The starting design is a 68-residue helical minibinder set against a nucleotidyltransferase from Flavobacterium, shown here as what may be a single domain. All structures are computed, and each outcome is a prediction about binding rather than a measurement.

Target: MLDNYIKQKVDLVSYSQVELSNIANTLSYLKNIVNYQPDFREPFLGGSYKRATMVKGVSDVDVYFRYVGSGNPQSALAVLKNCLLQSYPNTPIKQDKPSILVDFQKIPINITPYKEDNFGNLSIPDKNLLYWQSMSFGELEQNIIALRRQNSKFIDLIKILKLWNFNHRKGIKNFEIEKRVCSLYLGRQLYQNNLSEMMIHFFNNNGYQSDAVKMQLLRNNIHSNSNYNWINFIENRKTYF

Starting design: SPPAASAREAAAAFGPNDPEAKRELEELEEELEELLDELIKSGSSSTTVEVVRALLELVRELLRAYDR

Computed backbone of the complex, before any changes:
């Protein structure tokens, strides 16, 4: 049944508890390295890692270090990059504005400096690394907590949509997928009871009508050969119907 | 029927100015035409053929909405 195949794929691309432990250990090493830097303070975790909505091969682990120095964003990133290169000279490190991306044995960690003013207002570097621009944390986190309590299948929906977005190269920001699912479902009594119906609802409400039709073919088990199946759809393999 | 309900839902959500969405629907129209031909040729059930005809008509309605 299609919905069981969708759920199996969600489980396959979700991190296990062992894998989450390994991520936590890696973050502990990063904390120790950065804590030797006088311009940085203890990190906080964010993004899909904090929200427990990560997809293997798609999501980064987001870490934010508080910058307490007087430099501009480029200076803050240079300090982070230099301390990471000293500690991990053989680890791939890449600047991915406004952040540094570090790949620890296929755990991609995205490290972002941030500032906090005396009123608790947060800022991160702009895309050109010229100034600190305002940002907000927490609204999406609270909305995802509420969404999960409403129905944990919506978290599965978020994960499968992130995978679809990645494999089909739709170019949607992953946090935007989470926001759109919240917009469709948070606080509403409307229940599609299965993941395939939820995916179709998302597709129809976000302008992906061709994907909605393809999902309807899958729901009806309509194909002229065995190559039109769930796996080939979700992995965006060229198929004949 | 499910295909008619899908057309109304899609029409309500339709974004009028996305040329990539139109191109994807045009490609899907061609793929559905080929699928329909293969299902008829292989002697598939009339229920299966009718569902594909309804989905093809849905895609054609969506494409007509782009031209308005």
């Amino acid at each position: 049944m299609l919905d069981n195949y969708i759920k199996q794929k969600v489980d396959l691309v979700s991190y296990s508890q062992v894998e989450l432990s390994n991520i936590a250990n890696t973050l502990s090493y990063l904390k120790n390295i950065v804590n030797y830097q006088p311009d940085f303070r203890e990190p906080f975790l964010g993004g899909s890692y904090k929200r427990a909505t990560m997809v293997k091969g798609v999501s980064d682990v987001d870490v934010y270090f508080r910058y307490v120095g007087s430099g501009n964003p480029q200076s803050a990133l240079a300090v982070l990059k230099n301390c990471l290169l000293q500690s991990y000279p053989n680890t791939p490190i890449k600047q991915d504005k406004p952040s540094i991306l570090v790949d620890f044995q296929k755990i991609p960690i995205n490290i972002t400096p941030y500032k906090e003013d005396n009123f608790g207002n947060l800022s991160i570097p702009d895309k050109n690394l010229l100034y600190w621009q305002s940002m907000s944390f927490g609204e999406l986190e609270q909305n995802i907590i509420a969404l999960r309590r409403q129905n944990s299948k919506f978290i599965d929906l978020i994960k499968i949509l992130k995978l679809w977005n990645f494999n089909h190269r739709k170019g949607i920001k992953n946090f935007e997928i989470e926001k759109r699912v919240c917009s469709l479902y948070l606080g509403r009594q409307l229940y599609q009871n299965n993941l395939s119906e939820m995916m179709i609802h998302f597709f129809n409400n976000n302008g992906y009508q061709s994907d909605a039709v393809k999902m309807q073919l899958l729901r009806n088990n309509i194909h002229s050969n065995s190559n039109y199946n769930w796996i080939n759809f979700i992995e965006n393999r060229k198929t004949y119907f | 029927s499910p295909p008619a309900a899908s057309a109304r839902e899609a029409a309500a959500a339709f974004g009028p100015n996305d040329p990539e969405a139109k191109r994807e629907l045009e490609e899907l129209e061609e793929e559905l035409e080929e699928l329909l031909d293969e299902l008829i040729k292989s002697g598939s059930s009339s229920t299966t053929v009718e569902v594909v005809r309804a989905l093809l008509e849905l895609v054609r309605e969506l494409l007509r909405a782009y031209d308005r």

Binder helices 2 and 3 do most of the packing. L25, L28, L32, L55, V59 and L62 cover a helical stretch of the target from Q209 to L217. Among the target's loop residues, I222 meets binder T48, V51 and V52, while F241 meets L28, E31 and L35. Binder E24 forms a salt bridge with target K170 and a hydrogen bond to S210, but also lies near the like-charged D211.

Each candidate is built on the best design so far, the incumbent, and compared with it.

## Candidate 1

E38R, in helix 2, is predicted to stabilize the complex. The glutamate only grazes target S224, whereas the arginine hydrogen-bonds to it. Longer reach and a hydrogen-donating tip plausibly suit the serine. This candidate becomes the incumbent.

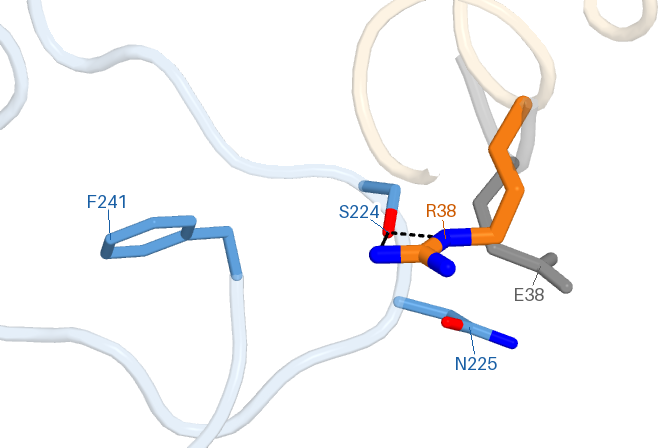
E38R beside target S224, N225 and F241, with the old side chain gray, the new one orange and target residues blue. Each close-up shows one of several predicted models, with close polar atoms joined by dashes; the text goes by what most predictions agree on, which may be fewer bonds.

## Candidate 2

With F14K in helix 1, predicted binding is weaker. The phenylalanine lightly touches target N206, but the lysine finds no lasting partner. The binder shifts, and its V51 loses target I222. The ring may help seat helix 1 in a way a flexible, charged chain cannot. F14 stays.

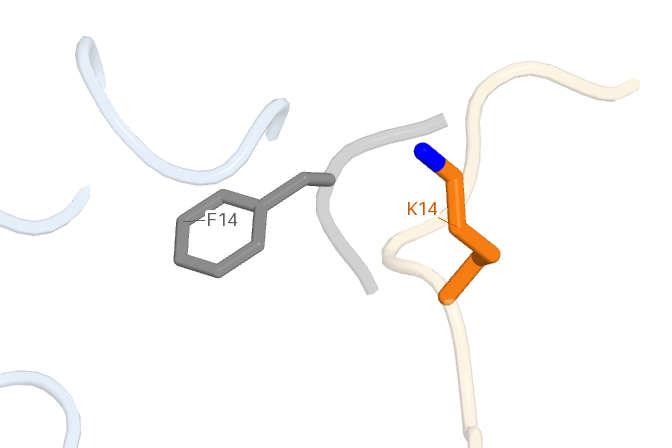
F14K, with the old binder laid onto the new pose and no target residue near enough to draw.

## Candidate 3

A13N in helix 1, together with L25H, E31L and R38T in helix 2, is predicted to destabilize the complex greatly. No reliable placement of the binder emerges. Previously A13 brushed target G207, L25 lay against S210, E31 against F241, and R38 hydrogen-bonded to S224. Several contacts are put at risk together, so blame cannot be assigned. The set is dropped.

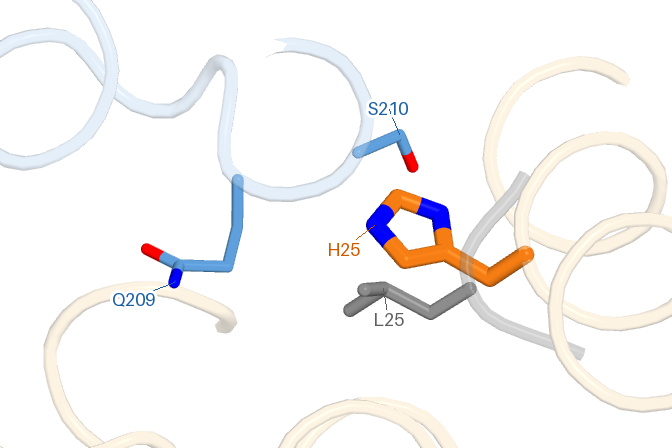
L25H with target Q209 and S210.

## Candidate 4

Predicted binding is stronger with A21L, in helix 2. The alanine just reaches target G207, and the leucine extends that light contact to Q209 and S210. A larger nonpolar side chain probably covers more of this edge of the site. The replacement joins R38 in the incumbent.

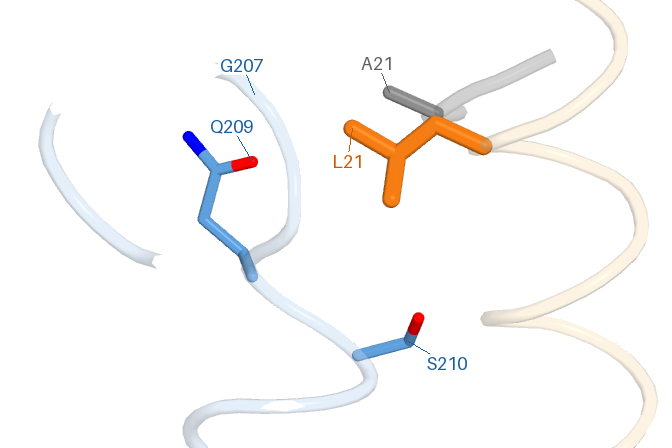
A21L with target G207, Q209 and S210.

## Candidate 5

V51L, in helix 3, is predicted to destabilize the complex. The valine rests against target N220 and I222; the leucine keeps only N220, and the binder moves. Losing the nonpolar contact with I222 may be the cost. V51 stays.

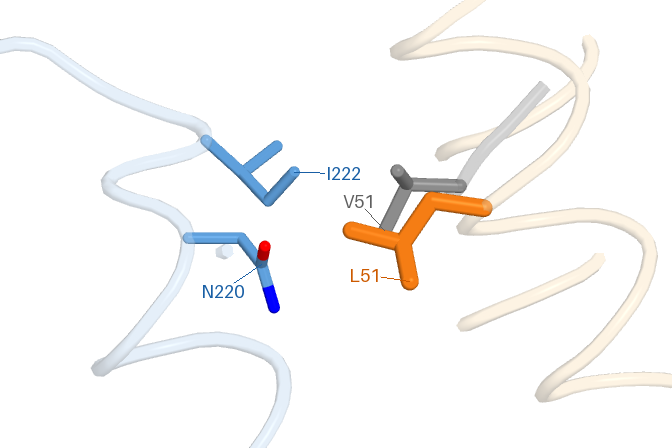
V51L with target N220 and I222.

## Candidate 6

L25M, in helix 2, makes predicted binding much weaker. Both side chains pack against target S210, so the local contact explains little. However, the binder shifts, breaking the salt bridge from its E24 to target K170 and separating its V51 from I222. Branched leucine may hold the helix in place better than flexible methionine, and it is retained.

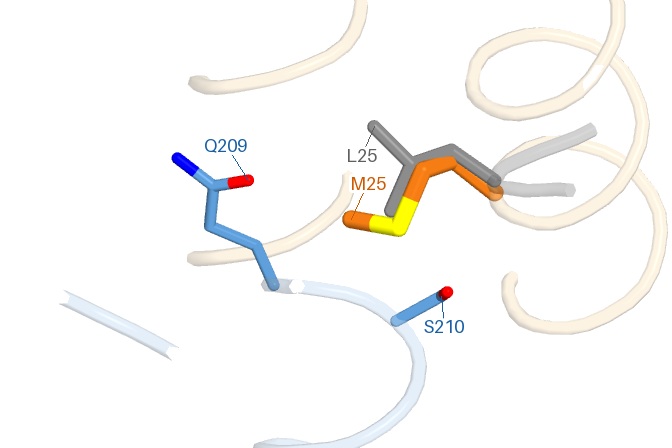
L25M with target Q209 and S210.

## Candidate 7

L28V, also in helix 2, is predicted to destabilize the complex severely. The leucine lies across target S210, V213 and K214, and with valine the binder has no dependable placement. The shorter side chain may leave the middle of this interface underfilled. The incumbent stands.

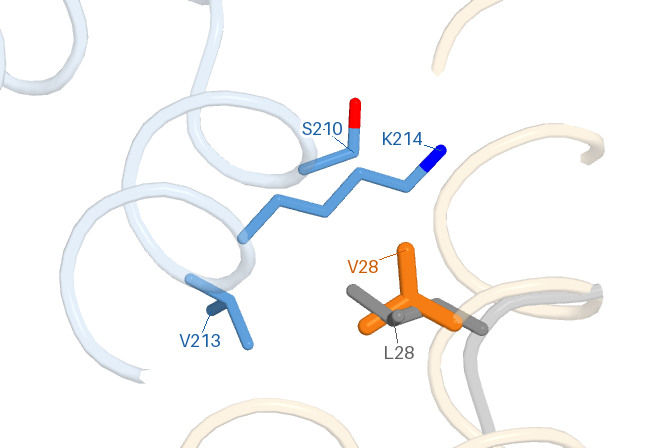
L28V with target S210, V213 and K214.

## Candidate 8

F14Y in helix 1, combined with E24D, L28V and E29K in helix 2, is predicted to stabilize the complex. The incumbent's F14 now packs against target N205, N206 and G207, and tyrosine keeps the latter two. The shorter D24 merely brushes K170 and S210, giving up the salt bridge and hydrogen bond, and the close approach to D211 goes too. V28 trades S210 and K214 for F241 while keeping V213. Position 29 has no steady contact before or after.

Elsewhere, binder L21 settles onto target G207, E31 onto Y240 and L32 onto V213, while V51 leaves N220 and V59 leaves V213. This repacking may explain why valine is accommodated here after being so costly alone. No single replacement can be credited, and all four enter the incumbent.

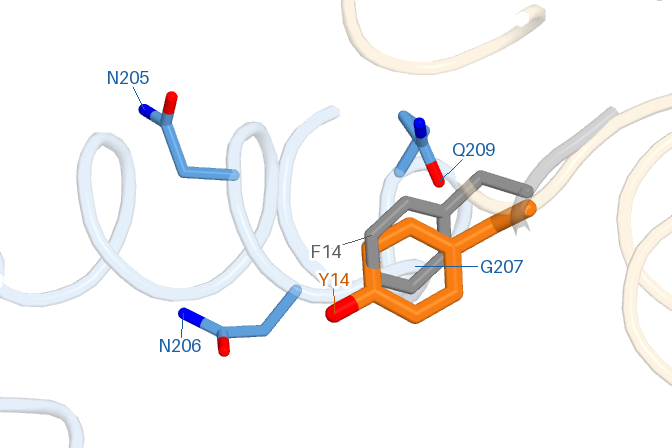
F14Y with target N205, N206, G207 and Q209.

## Candidate 9

Predicted binding is far weaker with E31R, in helix 2. The glutamate lies against target Y240 and F241, while the arginine variant cannot be placed with confidence. F241 ends the target chain as shown, and the added bulk or reversed charge may fit poorly there. E31 is kept.

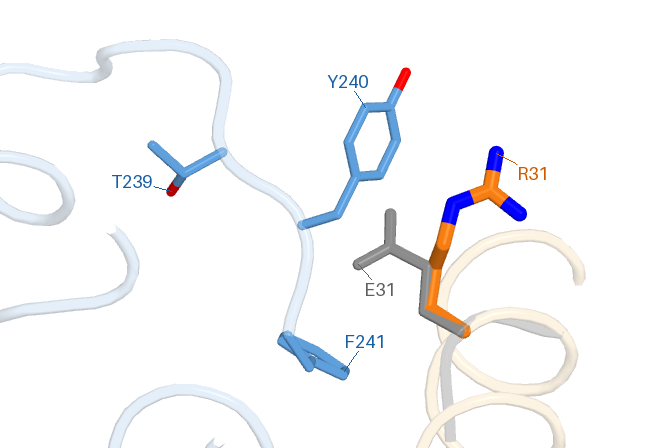
E31R laid onto the earlier design's pose, with target T239, Y240 and F241.

## Candidate 10

Y14A in helix 1, with D24Y, E31Q and L35E in helix 2, is predicted to destabilize the complex sharply. The binder adopts a different pose. Position 14 leaves target N206 and G207 and only skims Q209. L35 had packed against L217, H223, S224 and F241, but glutamate makes just glancing contact with H223 and F241.

There are gains: Y24 meets target K214 and hydrogen-bonds to T239, and Q31 hydrogen-bonds to the F241 backbone. These apparently do not offset the lost packing, though the individual effects cannot be separated. None is carried forward.

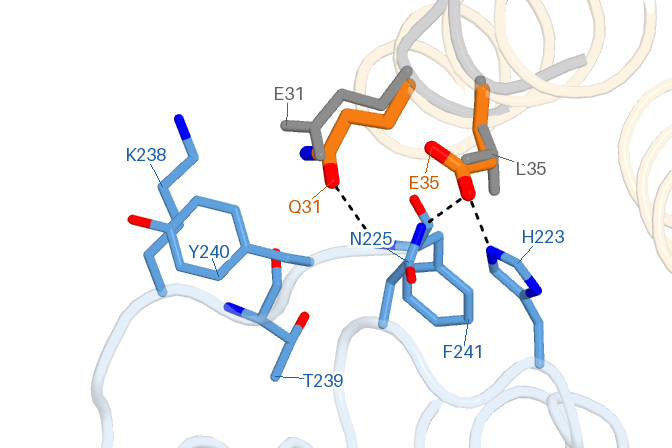
L35E and E31Q, with the old binder laid onto the new pose and target H223, N225, K238, T239, Y240 and F241.

## Candidate 11

T48K, in helix 3, leaves predicted binding about the same. Lysine keeps the threonine's contact with target I222 and adds a hydrogen bond to the N221 backbone. Binder L55 gains target V213, but V52 loses I222, so the changes may cancel. T48 stays.

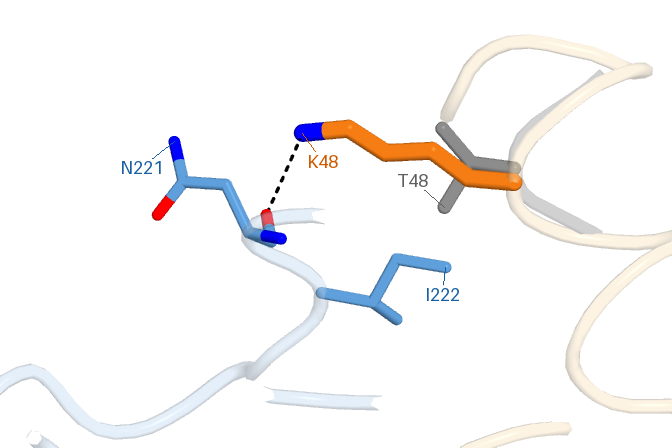
T48K with target N221 and I222.

## Candidate 12

V51L, tried on the current incumbent, has no clear effect on predicted binding. The binder shifts, and this time the helix 3 leucine keeps target I222 while adding N220. Together with candidate 5, this suggests that holding I222 matters more than reaching N220. The valine remains.

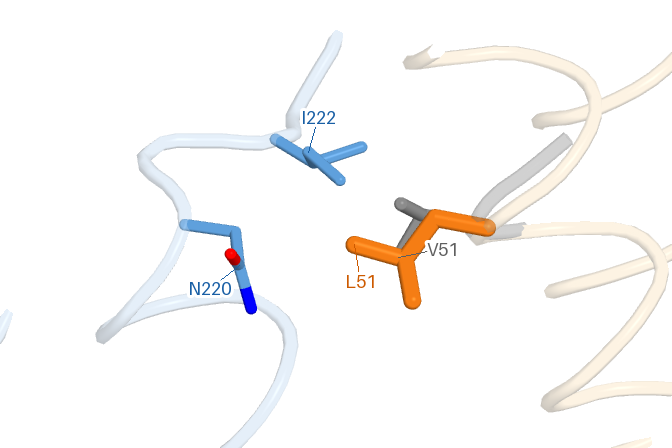
V51L with target N220 and I222.

## Candidate 13

With A5E in helix 1, predicted binding is essentially unchanged. The binder moves, but neither residue has a steady target contact, so the added charge has no evident partner. It is not adopted.

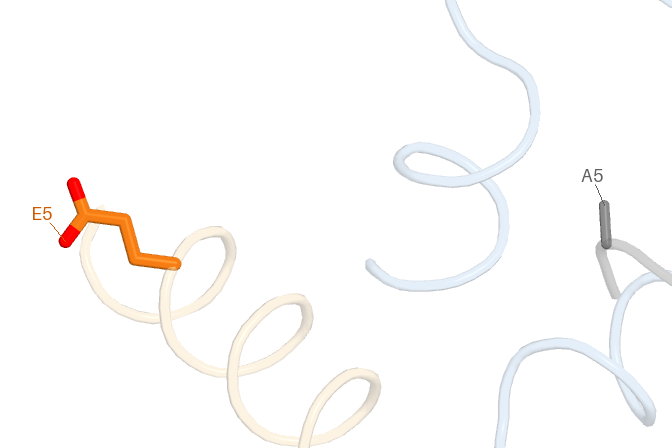
A5E, with the old binder laid onto the new pose and no target residue within drawing range.

## Candidate 14

P2A, at the start of helix 1, is predicted to be neutral. Neither residue engages the target. Binder Y14 gains packing against target N205 and a hydrogen bond to its backbone, with no apparent benefit. P2 stays.

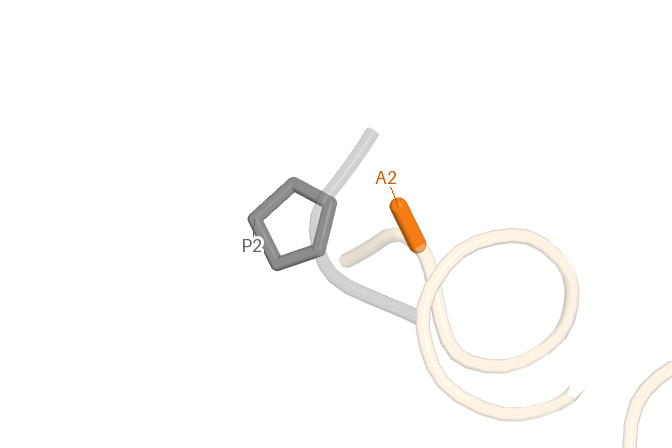
P2A, with the old binder laid onto the new pose and no target residue close enough to show.

## Candidate 15

N17D, in the loop between helices 1 and 2, makes little difference to predicted binding. The pose shifts, but neither amide nor acid holds a target contact, which fits the indifference to charge. The incumbent stands.

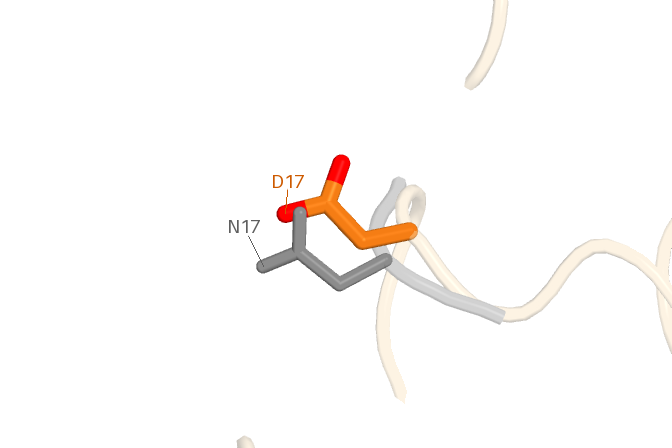
N17D, with no target residue near enough to draw.

## Candidate 16

Combining A10P in helix 1, D24N and R38D in helix 2, and L55M in helix 3 gives much weaker predicted binding. No trustworthy pose results. Previously A10 had no steady contact, D24 grazed target K170 and S210, R38 hydrogen-bonded to S224, and L55 packed against Q216 and L217. Proline can disrupt a helix and aspartate lacks arginine's reach, but neither cause is isolated. The set is dropped.

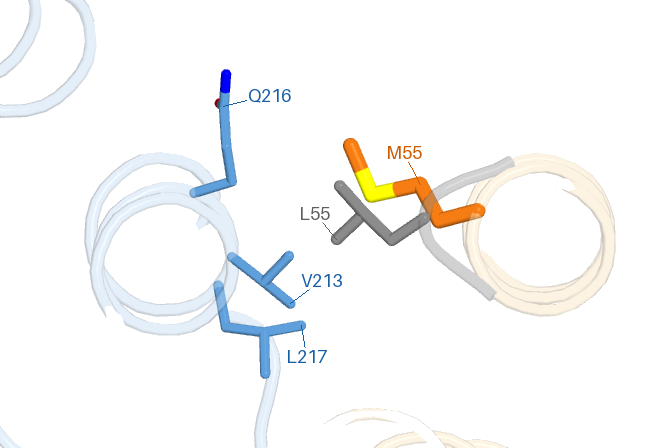
L55M laid onto the earlier design's pose, with target V213, Q216 and L217.

## Candidate 17

D18W, in the loop before helix 2, is predicted to destabilize the complex substantially. The aspartate lightly touches target G207, while tryptophan makes no lasting contact. As the binder shifts, its L21, E31 and L32 lose target G207, Y240 and V213 respectively, although V28 gains K214, L35 gains I222 and V51 gains N220. The bulky ring may disturb the loop that positions helix 2. D18 stays.

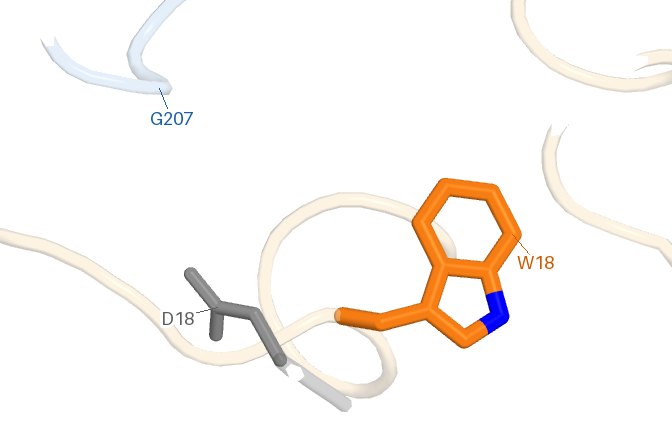
D18W with target G207.

## The resulting design

Candidate 8 is the best overall, carrying F14Y, A21L, E24D, L28V, E29K and E38R. Its interface is modelled with confidence, and its predicted binding is far stronger than that of the starting design.

Final design: SPPAASAREAAAAYGPNDPELKRDLEEVKEELEELLDRLIKSGSSSTTVEVVRALLELVRELLRAYDR

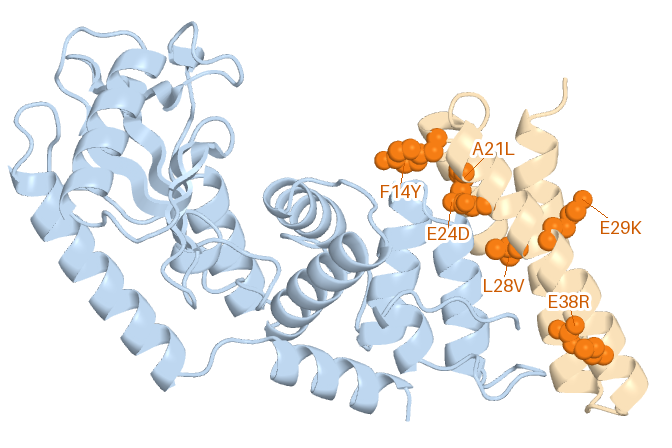
The whole final complex, with the target pale blue, the binder pale orange and side chains that differ from the start as orange spheres.

## What the target wants

The predictions favor a largely nonpolar face on helix 2: binder L21 at target G207, L25 at Q209 and S210, and V28, L32 and L35 across V213, L217 and F241. Valine at 28 is favored only alongside its accompanying replacements. On helix 3, binder T48, V51 and V52 gather around target I222, with L55 against Q216 and L217, and L62 against Q209.

At the edges, the models prefer an aromatic ring at binder position 14 against target N206 and G207, glutamate at 31 beside Y240 and F241, and arginine at 38 reaching S224. They disfavor lysine at 14, tryptophan at 18, methionine at 25 and arginine at 31. The replacements tried at positions 2, 5 and 17, which lack steady contacts, offer no predicted gain, and an extra hydrogen bond is not in itself enough to improve predicted binding.